Q: The target is the regulatory protein RecX from Enterobacterales: VTQNYGQAQRIRSELMQKGVDKERILAAFENSEIDWCQLAKEVAQRKFSETLPVEWKEKAKVQRYLLYRGFFQEEIQSIYTDSVE

The starting nanobody is: QVQLQESGGGLVQAGGSLRLSCAVSGIIFRLSILYWYRQAPGKQRELVAIIITEDNAEYADSAKGRFTISRDNTKNTVYLQMDNLKPEDTAVYYCNADFDDVEYWGQGTQVTVSS

Modelled complex:
């Protein structure tokens, strides 16, 4: 199911790299039914493991990876809101 | 080629403040994870703070509420603001950058907090 969102994810990443502001990016995707927070978690789990790392440095690498994949900070941080903190 | 240069250390009385800086060249700073570590005499080097983005930072328990990590992507510089310093904060502080899964280290700057 998340396979269909890969193009949207890539486009959002390209817009971020071109310096398009967050509000305009969010507006471009407002009619999509993409749960970006859930997608961020699934993308991270696929790249790293189903049990996301909690050690400081490994968490930081996960977060950097998601930034490169077109996720915003709040979406990235949401993948850890249900974990040990 | 890659250079991390710390500055801002020194001698300060307990309760005082210092701001450390680390200028980074030779890598793409905005794509790097930046860290501050410290190593006190006779102790292992410990991670003090991490910053992934200007708005995403995390701290050791010993630093929470007293230290603030920040970054300026236009100056390729990461900072550590240290407030309410205690003698146990005495250490060599190291800047560390992770770019493309390769870590780079500065030479360190001495912070000494007198009682």
């Amino acid at each position: 199911v998340t396979q269909n969102y890969g193009q949207a994810q890539r486009i959002r990443s390209e817009l971020m790299q071109k310096g398009v502001d967050k509000e305009r990016i969010l507006a471009a995707f407002e009619n999509s039914e993409i749960d970006w927070c859930q997608l961020a978690k699934e993308v991270a789990q696929r790249k790293f493991s189903e049990t996301l790392p909690v050690e400081w440095k490994e968490k930081a690498k996960v977060q950097r990876y998601l930034l490169y994949r077109g996720f915003f900070q709040e979406e990235i941080q949401s993948i850890y809101t249900d974990s040990v903190e | 080629q890659v250079q991390l240069q710390e500055s801002g250390g020194g001698l300060v009385q307990a309760g005082g403040s210092l701001r450390l800086s680390c200028a980074v060249s030779g890598i793409i700073f905005r794509l790097s994870i930046l860290y501050w570590y410290r190593q006190a005499p006779g102790k292992q080097r410990e991670l003090v703070a991490i910053i992934i983005t200007e708005d995403n930072a995390e701290y050791a328990d010993s630093a929470k509420g007293r230290f603030t990590i920040s970054r300026d992507n236009t100056k390729n510089t990461v900072y550590l603001q240290m407030d309410n310093l205690k003698p146990e904060d005495t250490a060599v502080y190291y800047c560390n950058a992770d770019f493309d899964d390769v870590e780079y280290w500065g030479q360190g700057t001495q912070v000494t907090v007198s009682s």

A: Every structure and binding effect here is a computed prediction, not a measurement.

Q: Numbering sequentially along each chain, the first step is I50E, in CDR2, where Ile50 rests against target Trp56. Is predicted binding up, down or flat?

A: Down sharply, so the starting design remains the incumbent, the best so far. The variant has no reliable pose, but a charged carboxylate probably makes a poor replacement for hydrocarbon against tryptophan.

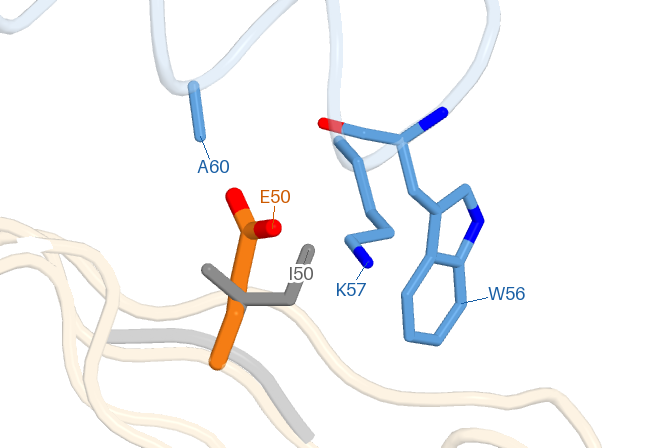
I50E is overlaid on the earlier pose, with the old side chain gray, the new one orange, and target Trp56, Lys57 and Ala60 blue. These views use one predicted model apiece and draw its polar contacts as dashes; the discussion ignores those that don't recur across predictions.

Q: Next come L31W, N56S and D98Q together. Binder Leu31 contacts target Tyr68, Asn56 hydrogen-bonds to target Gln63, and Asp98 forms a salt bridge with target Arg64. Would dropping this variant mean missing a better binder?

A: No, drop it; predicted binding declines. Its placement is uncertain, and no single edit can be blamed.

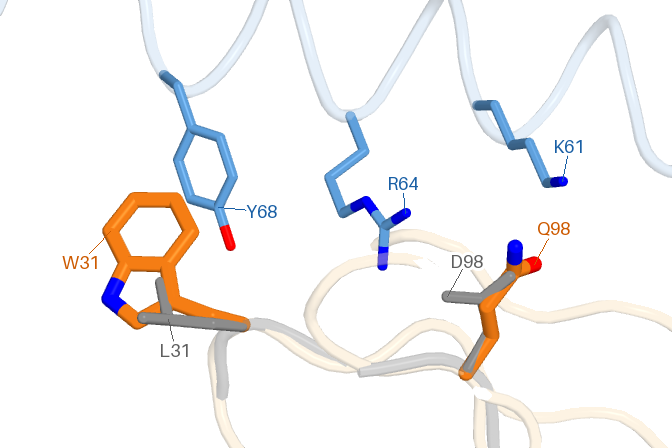
L31W and D98Q are overlaid on the earlier pose near target Lys61, Arg64 and Tyr68.

Q: Ile33, in CDR1, lies against target Ala60, Lys61 and Arg64. Is the I33D variant predicted to bind less well than the incumbent?

A: Yes, less well. No dependable pose emerges. Despite the positive charges nearby, aspartate may cost too much to strip of water in this spot.

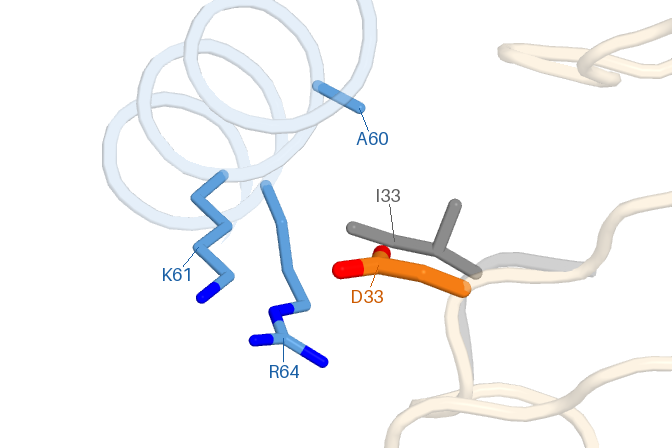
I33D is overlaid on the earlier pose beside target Ala60, Lys61 and Arg64.

Q: Ile52, in CDR2, touches target Ala60 and Gln63. Say what I52F does to the interaction.

A: It loosens the predicted interaction. The new contacts are unclear, but a rigid ring may fit this helix surface less well than isoleucine does.

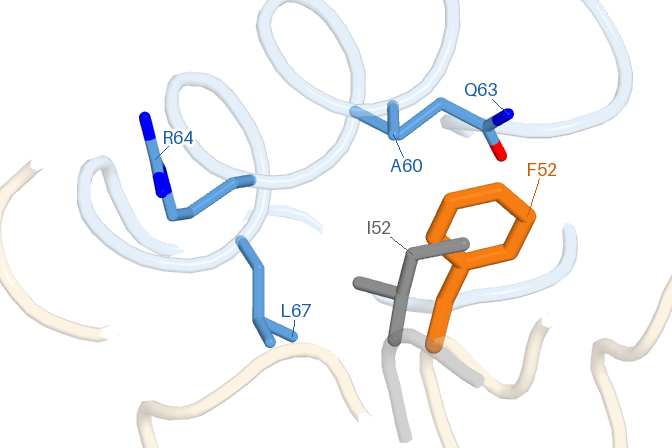
I52F is shown with target Ala60, Gln63, Arg64 and Leu67.

Q: Binder Ile33 sits on that same helix, Tyr35 leans on target Lys57, and Phe99 grazes target Arg64. Does combining I33W, Y35E and F99E raise, lower or preserve binding?

A: It lowers predicted binding greatly. Without a trustworthy pose, the effects of added bulk, new charges and lost rings cannot be separated.

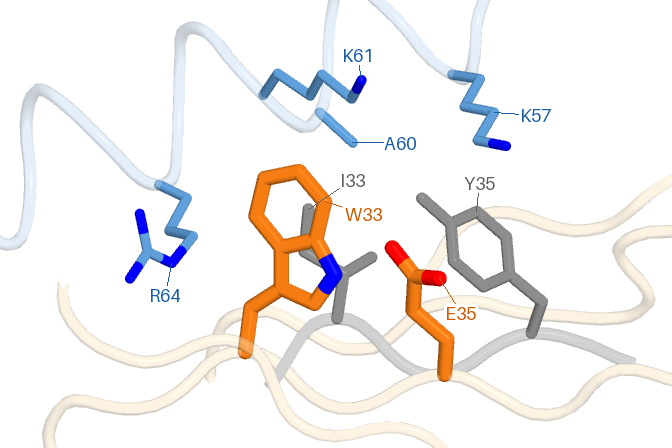
I33W and Y35E appear with target Lys57, Ala60, Lys61 and Arg64.

Q: Asp98, in CDR3, holds target Arg64 through a salt bridge and a backbone hydrogen bond. Up, down or flat after D98Y?

A: Up, in the prediction, and this becomes the incumbent. Tyr98 lies against target Lys61. Binder Tyr35 gains a hydrogen bond to the backbone of target Lys57, while binder Tyr37 and Ile52 gain packing against target Lys57 and Arg64, respectively. Salt bridges from binder Glu58 and Asp101 disappear too, so closer packing seems to outweigh the lost charge pairs.

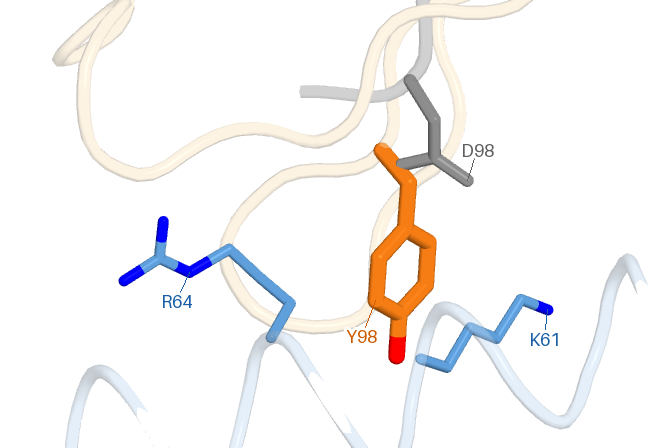
D98Y is shown with target Lys61 and Arg64.

Q: Binder Ile50 now touches target Trp56 and Ala60. If I pass over I50D, am I missing a better binder?

A: No, predicted binding falls steeply. The pose is unresolved, but both acidic replacements have now fared badly, suggesting that this patch needs a nonpolar partner.

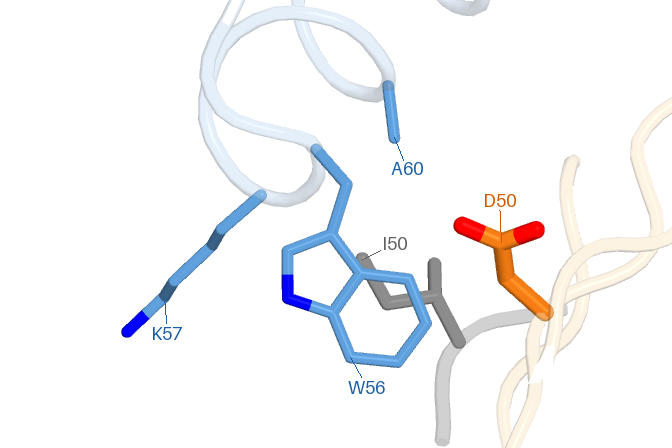
I50D is shown with target Trp56, Lys57 and Ala60.

Q: Leu31, in CDR1, now only brushes target Arg64 and Tyr68. Does the L31M variant bind less well than the incumbent?

A: No, about as well, by prediction, and the edit is not kept. Flexible Met31 settles against target Tyr68, apparently adding too little to matter.

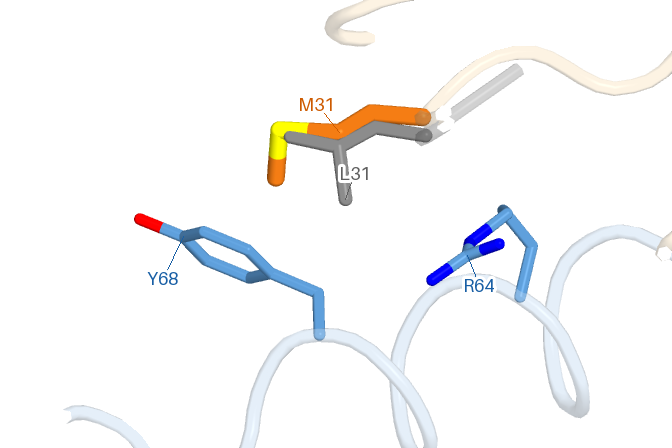
L31M is shown with target Arg64 and Tyr68.

Q: Binder Arg30 grazes target Arg64, Tyr98 rests on target Lys61, and Glu103 forms salt bridges with target Lys57 and Lys61. What do R30F, Y98R and E103G together do to the interaction?

A: They loosen it greatly in the model, leaving no credible pose. Removing an acid and adding arginine beside lysines could be unfavorable, though no edit is isolated.

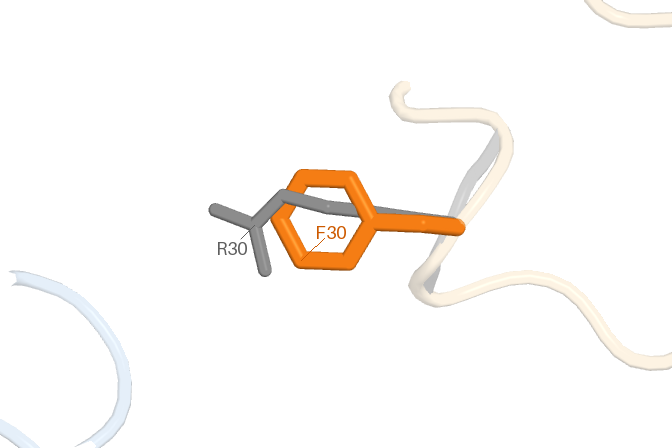
R30F is overlaid on the earlier pose, with no target residue close enough to draw.

Q: Asp100, in CDR3, has no consistent target contact. Indicate whether D100G raises, lowers or preserves binding.

A: It preserves predicted binding, and the incumbent stays. Glycine finds no steady partner either, which may explain why losing the side chain matters little.

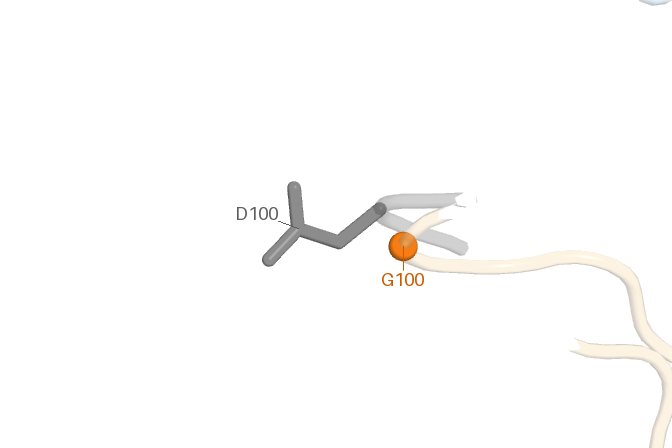
D100G is shown with no target residue near enough to draw.

Q: Asn56, in CDR2, lightly touches target Gln63 and Gln73. Is binding up, down or flat after N56Y?

A: Predicted binding is down. Tyr56 hydrogen-bonds to target Gln63 and lies against Gln73, so the contacts do not explain the decline.

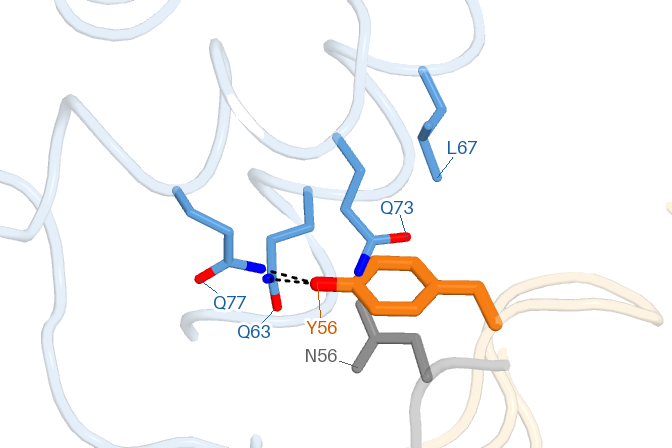
N56Y is shown with target Gln63, Leu67, Gln73 and Gln77.

Q: Binder Ile33 still meets target Ala60, Lys61 and Arg64. If I pass over I33A, am I missing a better binder?

A: Yes, keep it; it is predicted to bind better and becomes the incumbent, carrying D98Y along. Ala33 touches target Arg64, and the pose shifts. Binder Ile28 now meets target Gln17, Leu31 meets target Met16, and Arg30 hydrogen-bonds to that methionine's backbone. Binder Tyr35 and Tyr37 lose their hydrogen bonds to target Lys57. A small, uncharged side chain plausibly lets CDR1 settle against another helix.

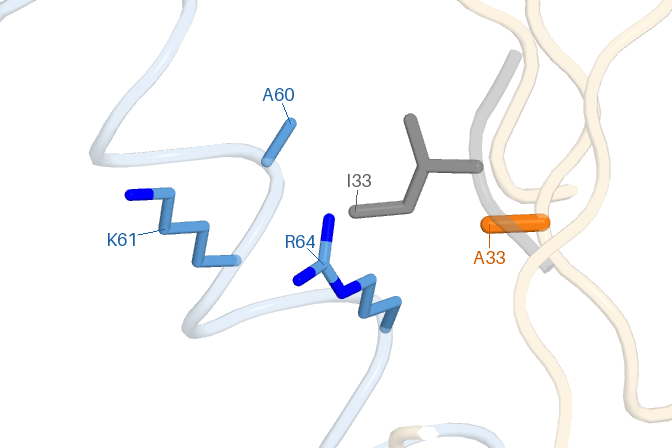
I33A is shown with target Ala60, Lys61 and Arg64.

Q: With binder Ile28 against target Gln17, does the I28T variant bind less well than the incumbent?

A: Yes, far less well, by prediction. Thr28 hardly reaches target Gln17. Binder Tyr35 loses a hydrogen bond to target Arg64, and Ile52 loses packing against target Arg64 and Leu67, although binder Asp101 gains a salt bridge to target Lys47. The larger, nonpolar isoleucine may brace the whole pose.

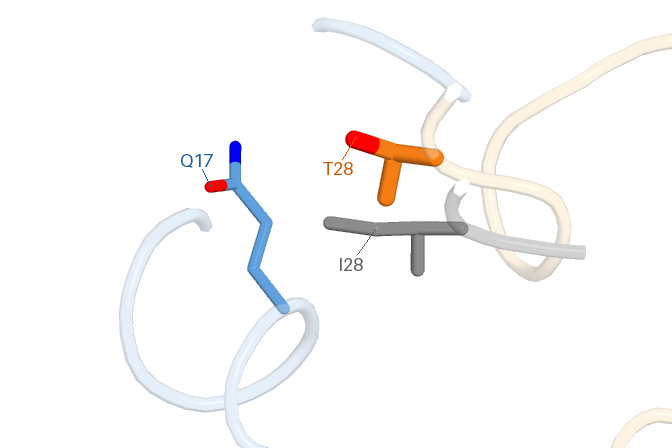
I28T is shown with target Gln17.

Q: Binder Ile28 meets target Gln17, Ile52 nestles among target Ala60, Gln63, Arg64 and Leu67, and Glu58 touches target Trp56. Say what I28Q, I52Y and E58W do together.

A: They loosen the predicted interaction severely. No pose is convincing. Crowding at binder position 52 would fit the I52F result, but either other edit could contribute.

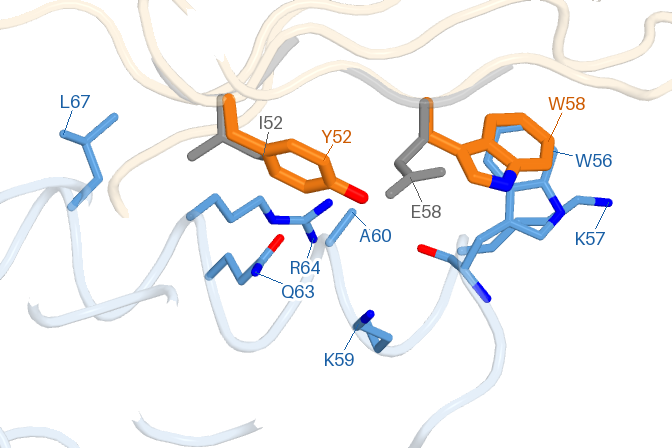
I52Y and E58W are overlaid on the earlier pose near target residues including Trp56, Ala60, Gln63 and Leu67.

Q: Another step combines I52Y, at that same helix contact, with N56Q and D100Y. Binder Asn56 hydrogen-bonds to target Gln63 and Gln73, and Asp100 now to target Tyr68. Is binding raised, lowered or preserved?

A: Lowered greatly, in the prediction, with the geometry left uncertain. A ring at binder position 52 is again a suspect, as is lengthening the amide at 56, but neither is isolated here.

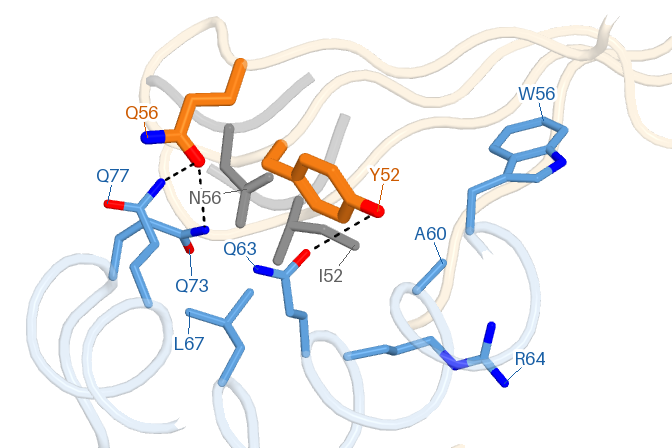
I52Y and N56Q appear with target residues including Gln63, Arg64, Leu67 and Gln73.

Q: Binder Leu31 rests on target Met16 and Gln17, Asp100 hydrogen-bonds to target Tyr68, and Val102, in CDR3, has no steady contact. Up, down or flat after L31M, D100G and V102I?

A: Predicted binding is up, and all three are kept. Met31 retains leucine's contacts and adds target Tyr68, Gly100 only skims target Arg64 and Tyr68, and Ile102 has no consistent partner. Binder Asp101 gains a salt bridge to target Lys47. L31M and D100G were each neutral before the pose shifted, so the gain may reflect the new pose, their pairing or V102I.

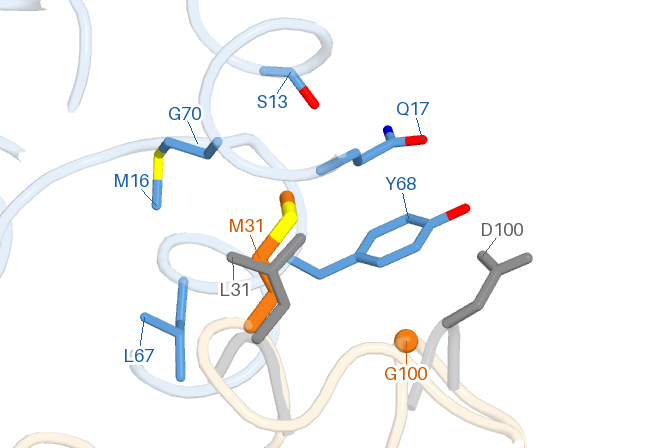
L31M and D100G appear with target residues including Met16, Gln17 and Tyr68.

Q: Which design is best overall?

A: The one carrying L31M, I33A, D98Y, D100G and V102I. Its interface is confidently modelled, and it is predicted to bind far better than the start: QVQLQESGGGLVQAGGSLRLSCAVSGIIFRMSALYWYRQAPGKQRELVAIIITEDNAEYADSAKGRFTISRDNTKNTVYLQMDNLKPEDTAVYYCNAYFGDIEYWGQGTQVTVSS

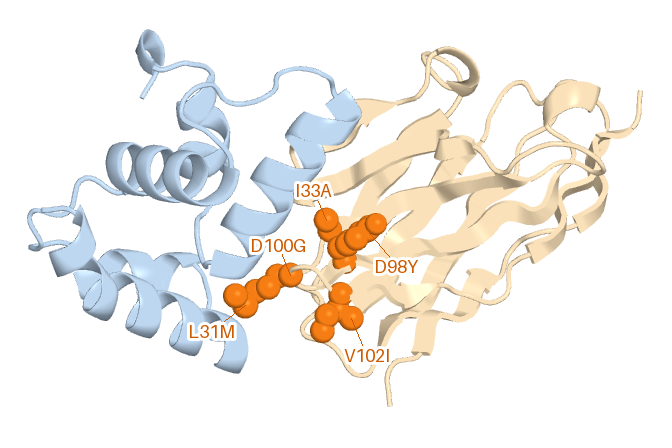
The whole final complex shows the target in pale blue and the binder in pale orange, with side chains that differ from the start as orange spheres.

Q: What does this target want from a binder?

A: The predictions favor a nonpolar core in CDR2, with Ile50 against target Trp56 and Ala60, and Ile52 against target Ala60, Gln63, Arg64 and Leu67. Beside it, the binder's small polar Thr53 and Asn56 hydrogen-bond to target Gln73.

In CDR1, they favor a small Ala33 and a hydrogen-bonding Tyr35 at target Arg64, with Ile28, Arg30 and Met31 covering target Met16 and Gln17. In CDR3, aromatic Tyr98 and Phe99 end up against target Arg64 and Tyr68, respectively, while Asp101 pairs with target Lys47.

On the binder, they disfavor acids at 33 and 50, aromatic rings at 52 and 56, and threonine at 28. Although this face of RecX is rich in positive charge, well-fitted packing appears to count for more than added negative charge.